# Mutating a minibinder against a HicB-like antitoxin domain

The target, a HicB-like antitoxin domain-containing protein from Caulobacter: MRYFAIVESHDGEYGVSFPDLPGCVAMGATPEAALSNAVLALRDWSATYLRQEPLMPTPSSEQAVRQAYEGDIAPGAALALVALERPCLRVGC

The starting binder, 88 residues long: SRAIFRLPRKLRKKIAKVVKKRKIDVKVLMEQRGPLVIVKIKLSKDGNEGEIVIEVDEEDEDFEEKFEEKIDEVEEEIEEVLDELENQ

A model of the two together, with the target as the first chain:
Amino acid sequence: MRYFAIVESHDGEYGVSFPDLPGCVAMGATPEAALSNAVLALRDWSATYLRQEPLMPTPSSEQAVRQAYEGDIAPGAALALVALERPCLRVGC
Amino acid sequence: SRAIFRLPRKLRKKIAKVVKKRKIDVKVLMEQRGPLVIVKIKLSKDGNEGEIVIEVDEEDEDFEEKFEEKIDEVEEEIEEVLDELENQ
């Protein structure tokens, strides 16, 4: 399952947020660090969410994300596609 | 989804400044448990981890003021946690 994330630069640091996953945020000094932290934040968010909900939120399309963020995306912001990887997909999932 | 839940702007800016200054990794998880708004700020450096938790009751008549006060305190808490991680 893959979620679009918004990668933004703010005064020399990078933040990543997920439009479909409220309250899931990561930050780092480089875009690579921020994205690596976003992968881990996504895993942590999903583990917490799935304790109370049966299914993850449905991923939005790129078009839906761009429409929802219209006018709110900072100049130079980028979209990234981040996979939720589950180590046990074939064993007891 | 048309509504996107974001971190308070002041909190995001405070964390971002520390990330730039200290070159640390940060994960933030914001959740709501009944009336409680919970923000977990997970900090890591060189494999050592620290955590700061903000917990505020959304039904409190002073919710916004209390949340703002917690945010003002978090910068000092972040610096203290980072100093401990660097001294290990």

The site includes an exposed target strand, C24 to G28, and a neighbouring helix carrying N37, L40, A41, D44 and W45. The binder's first strand pairs with that strand, while its first helix covers target M27 and E13. All structures and binding outcomes here are computed, not measured. Each variant mutates the baseline, the best binder so far.

## A16G+E31S

Q: Binder A16, in the first helix, touches target E13, and E31, on the first strand, grazes target T48. What happens when both shrink?

A: The predicted loss is large, and no reliable bound structure emerges. Glycine may loosen the helix, but the two mutations cannot be separated.

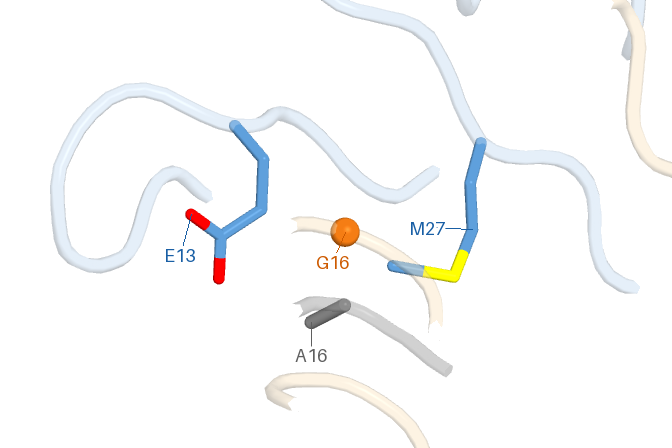
A16G near target E13 and M27, with the old side chain gray, the new one orange and target residues blue. Here and below, any dashes link polar atoms that lie close in one sampled model; the text follows the consensus of the predictions, so the two can differ.

## I4F+V26I

Q: Binder I4, in the opening loop, brushes target P19, while strand residue V26 shares backbone hydrogen bonding with target M27. How do larger side chains fare?

A: Predicted affinity falls sharply, and the model cannot place the binder with confidence. Either mutation might crowd its surroundings.

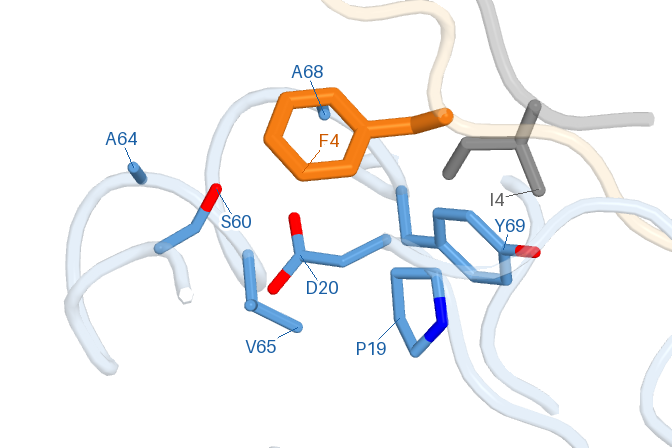
I4F with target residues including P19, D20 and Y69.

## R12M

Q: In the binder's first helix, R12 hydrogen-bonds to target H10 and rests against target M27. What does methionine do here?

A: The variant underperforms in silico, with no dependable docking. Methionine cannot replace arginine's hydrogen bond, which may matter in this baseline.

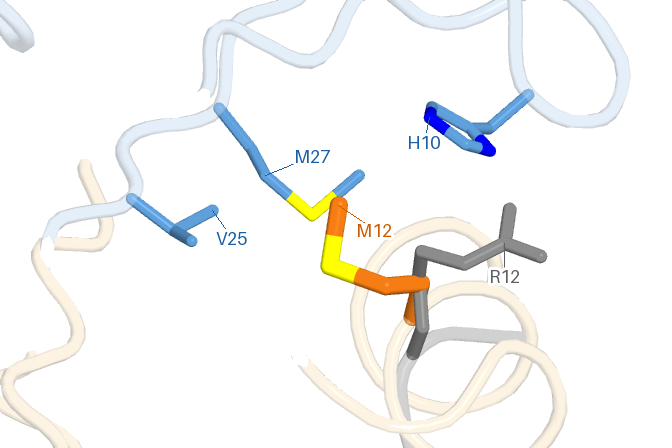
R12M beside target H10, V25 and M27.

## M30L

Q: Binder M30, on the first strand, lies against target G23 and bonds to it through the backbone. How does leucine compare?

A: Predicted binding is reduced. L30 keeps both interactions, but binder K20 loses its hydrogen bond and packing with target D11. The branched side chain may shift how the binder sits.

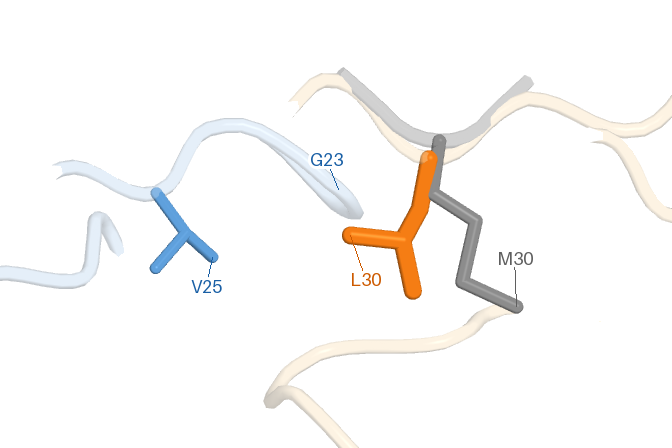
M30L next to target G23 and V25.

## R9K

Q: Binder R9, in the first helix, has no lasting contact with the target. What follows from exchanging one positive residue for another?

A: There is a predicted gain, and R9K joins the baseline. K9 makes no lasting contact either, so the interface does not explain the result.

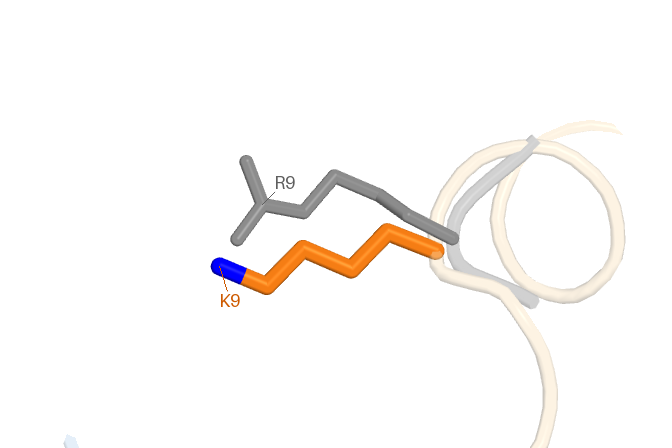
R9K, with no target residue close enough to draw.

## I24Y

Q: Binder I24, in the loop before the first strand, lightly touches target M27, G28 and A29. What does an aromatic ring do here?

A: The variant is predicted to bind far more weakly, and its placement becomes uncertain. Isoleucine's compact shape may help organize the junction between helix and strand.

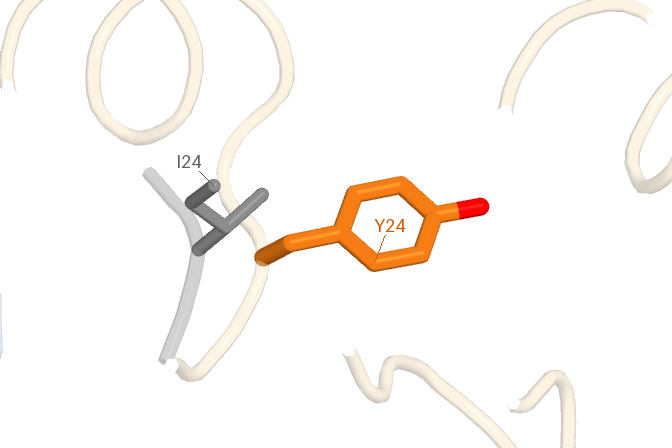
I24Y, with no target residue within drawing range.

## K27I+E61P

Q: Binder K27, on the first strand, lies against target L40 and A41 and forms a salt bridge with target D44. Binder E61 sits in a loop without steady target contact. What comes of mutating both?

A: Predicted affinity rises greatly, and both mutations enter the baseline. I27 gives up the salt bridge but nestles against target N37, L40 and A41. Binder I4 now meets target P22, and binder K23 meets target A29, while P61 stays off the interface.

Isoleucine favors strands and plausibly suits this largely nonpolar patch, while proline may stiffen its loop. Neither is tested alone, so the credit belongs to the pair.

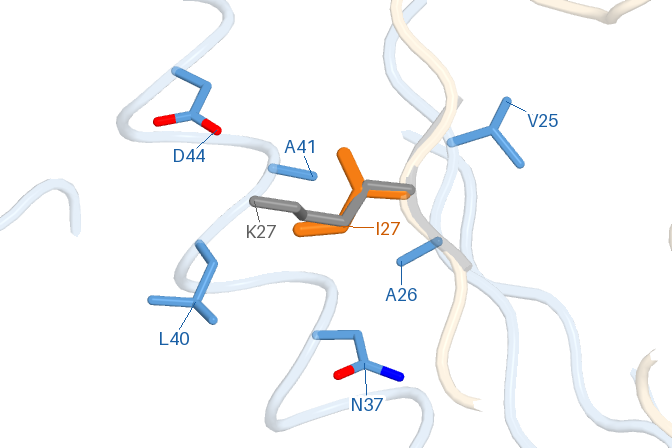
K27I among target residues including N37, L40, A41 and D44.

## V19I

Q: Binder V19, in the first helix, sits against target E13, M27 and G28. What is the effect of one more carbon?

A: The result is a predicted loss. I19 also reaches target A29, and new contacts include a hydrogen bond from binder R6 to the backbone of target D72. However, binder K20, K23 and L29 lose packing against target D11, A29 and C24, respectively. The extra bulk may nudge the helix out of position.

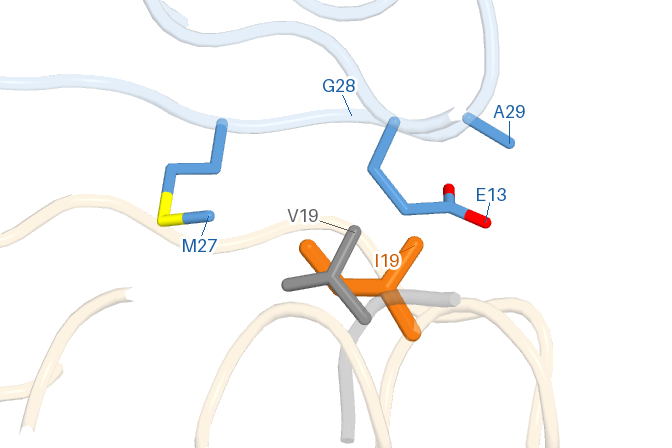
V19I against target E13, M27, G28 and A29.

## P8M+Q32H

Q: Neither binder P8, in the opening loop, nor Q32, on the first strand, steadily touches the target. What does replacing both do?

A: Predicted binding is essentially unchanged, and the baseline stays. M8 remains off the interface, and H32 just skims target Q52. Binder I4 and L7 lose contact with target P22 and V25 at no evident net cost.

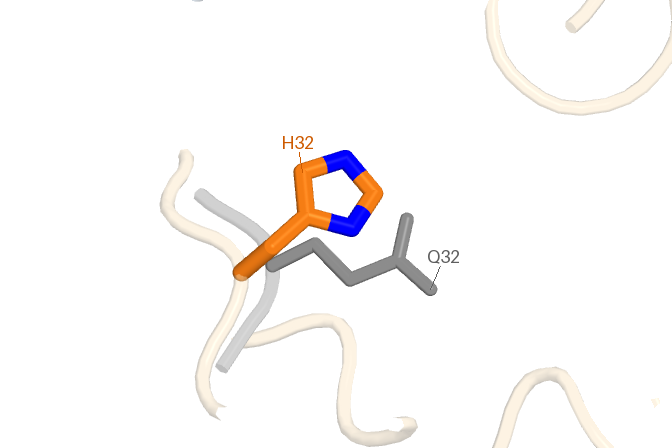
Q32H, with no target residue near enough to show.

## Q32H

Q: Binder Q32 has no regular target partner. How does histidine behave there with P8 left in place?

A: Predicted affinity holds about level, so the baseline is kept. H32 again skims target Q52, and binder I4 again leaves target P22. Binder L7 keeps its contact, suggesting that P8M disturbs it in the double variant.

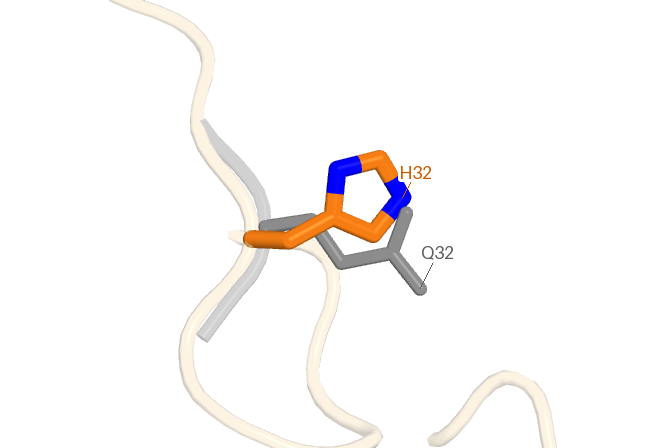
Q32H on its own, with no target residue in drawing range.

## I24M

Q: Binder I24 makes only glancing contact with target M27, G28 and A29. How does a flexible, unbranched side chain fare in this loop?

A: It underperforms in silico. M24 grazes the same residues, so the contacts offer no explanation. Taken with I24Y, this suggests that isoleucine supports the binder's own local shape.

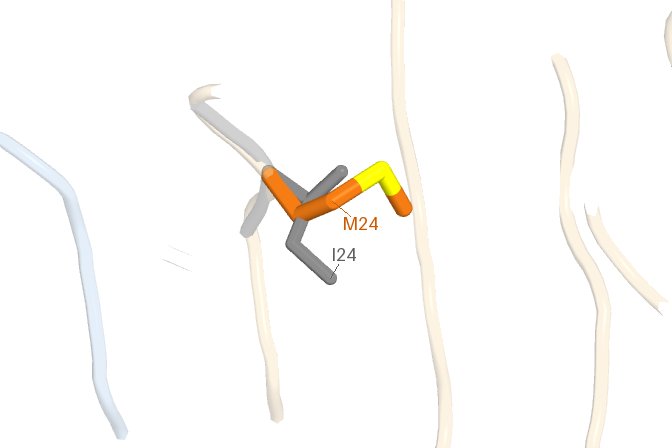
I24M, with no target residue close enough to appear.

## R12M

Q: In the present baseline, binder R12 rests on target M27 without the hydrogen bond to target H10. What does methionine do in this setting?

A: Predicted binding is about the same, and the mutation is not carried forward. M12 contacts target V25 and M27, while binder L7 and A16 gain contact with target G23 and M27, respectively. With no hydrogen bond to lose, a nonpolar chain may serve as well as arginine. The same mutation can fare differently in different baselines.

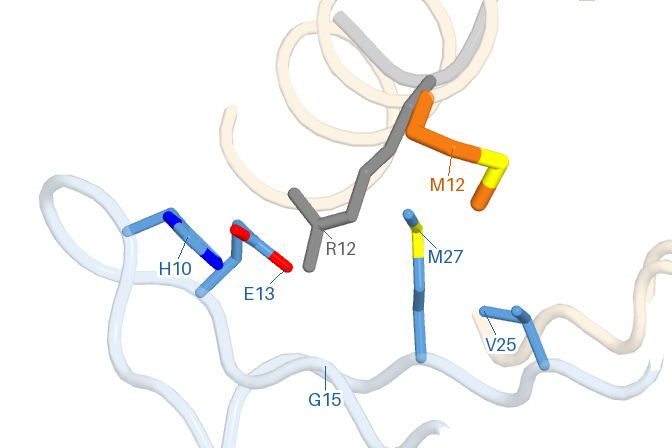
R12M with target residues including H10, V25 and M27.

## I4R

Q: Binder I4 now leans on target P22 from the opening loop. What happens when it becomes charged?

A: Predicted affinity hardly moves, and the baseline stands. R4 has no persistent target contact. As the Q32H variants also suggest, touching target P22 seems dispensable.

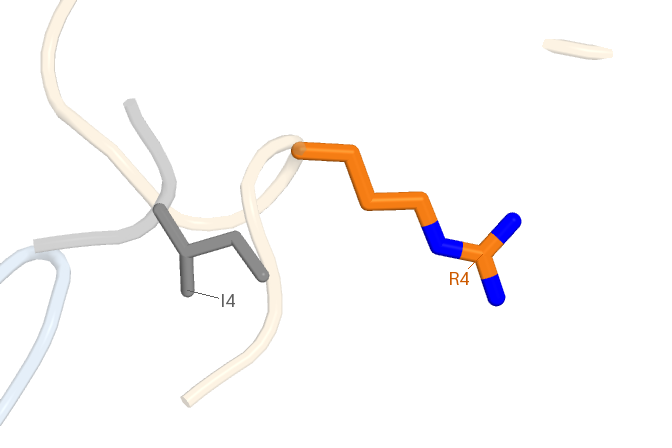
I4R, with the old binder laid onto the new pose and no target residue close enough to draw.

## V28T

Q: Binder V28, in the middle of the first strand, pairs its backbone with target V25. How does similarly shaped threonine compare?

A: Predicted binding is greatly reduced, and no trustworthy complex forms in the model. Threonine replaces a methyl group with a hydroxyl, which is probably costly to bury where the strands meet. Backbone pairing can depend on the side chain attached.

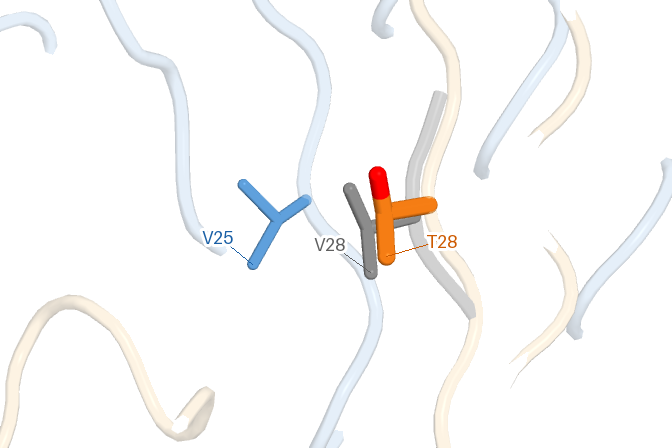
V28T beside target V25.

## F5N+V19I

Q: Binder F5, in the opening loop, brushes target P22 and G23, and helix residue V19 contacts target E13, M27 and G28. What results from mutating them together?

A: The variant is predicted to bind more weakly. N5 hydrogen-bonds to target Y69, and I19 again reaches target A29. Binder I4, K20 and K23 lose packing against target P22, D11 and A29, respectively. Much of this repeats V19I alone, which may account for the loss, and the new hydrogen bond does not rescue it.

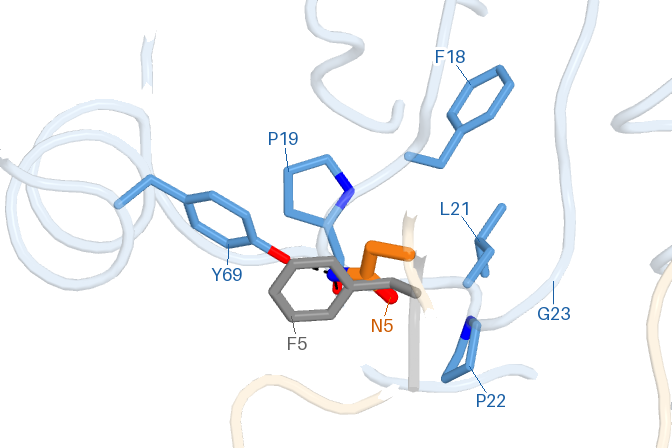
F5N with target residues including P22, G23 and Y69.

## F5L+L29M

Q: Binder F5 skims target P22 and G23, while L29, on the first strand, fits against target C24, D44 and W45. How do two different nonpolar residues fare?

A: Predicted affinity falls. L5 gains backbone hydrogen bonding with target G23. M29 keeps target W45 and reaches target T48, but leaves target C24 and D44. Leucine may fill the space between the target's strand and helix better, though F5L could also be responsible.

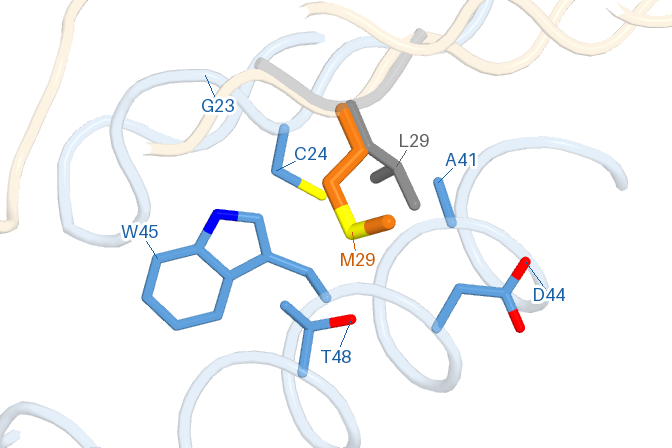
L29M among target residues including C24, D44, W45 and T48.

## The resulting design and its interface

The best design carries R9K+K27I+E61P. It far outperforms the start in silico, and its modelled interface is confident.

Its sequence: SRAIFRLPKKLRKKIAKVVKKRKIDVIVLMEQRGPLVIVKIKLSKDGNEGEIVIEVDEEDPDFEEKFEEKIDEVEEEIEEVLDELENQ

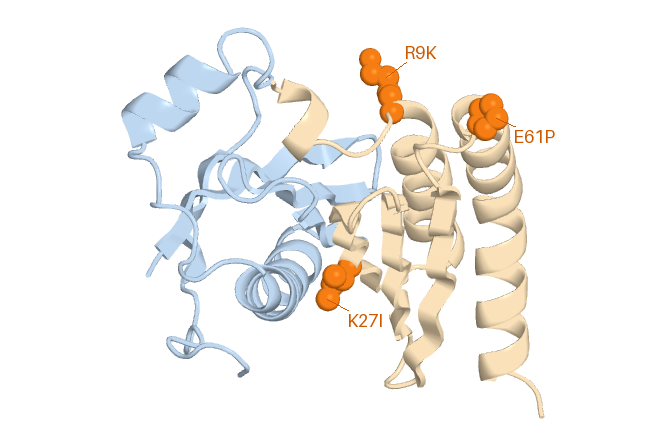
The final complex, with the target pale blue, the binder pale orange and the side chains that differ from the start as orange spheres.

The predictions favor a binder that extends the target's sheet, with binder V26, V28 and M30 bonding through their backbones to target M27, V25 and G23. Valine is preferred to polar threonine at 28, and methionine to leucine at 30.

Facing the target's helix, the favored design places nonpolar binder I27 against target N37, L40 and A41, and L29 against target C24, D44 and W45, although neither choice is tested in isolation. Polar contacts flank them, with binder D25 hydrogen-bonding to target N37 and binder K42 forming a salt bridge with target D44.

The binder's helix covers target M27 and E13 using compact A16, V19 and I15, while binder K20 hydrogen-bonds to the backbone of target D11. Position 12 accepts arginine or methionine in the later baseline, and positions 4, 8 and 32 tolerate the occasional swap, except that I4F paired with V26I brings a large predicted loss.

The predictions argue against extra bulk at binder position 19, tyrosine or methionine in place of I24, and a hydroxyl at 28. They favor a close fit along the paired strands over added contacts at the edges.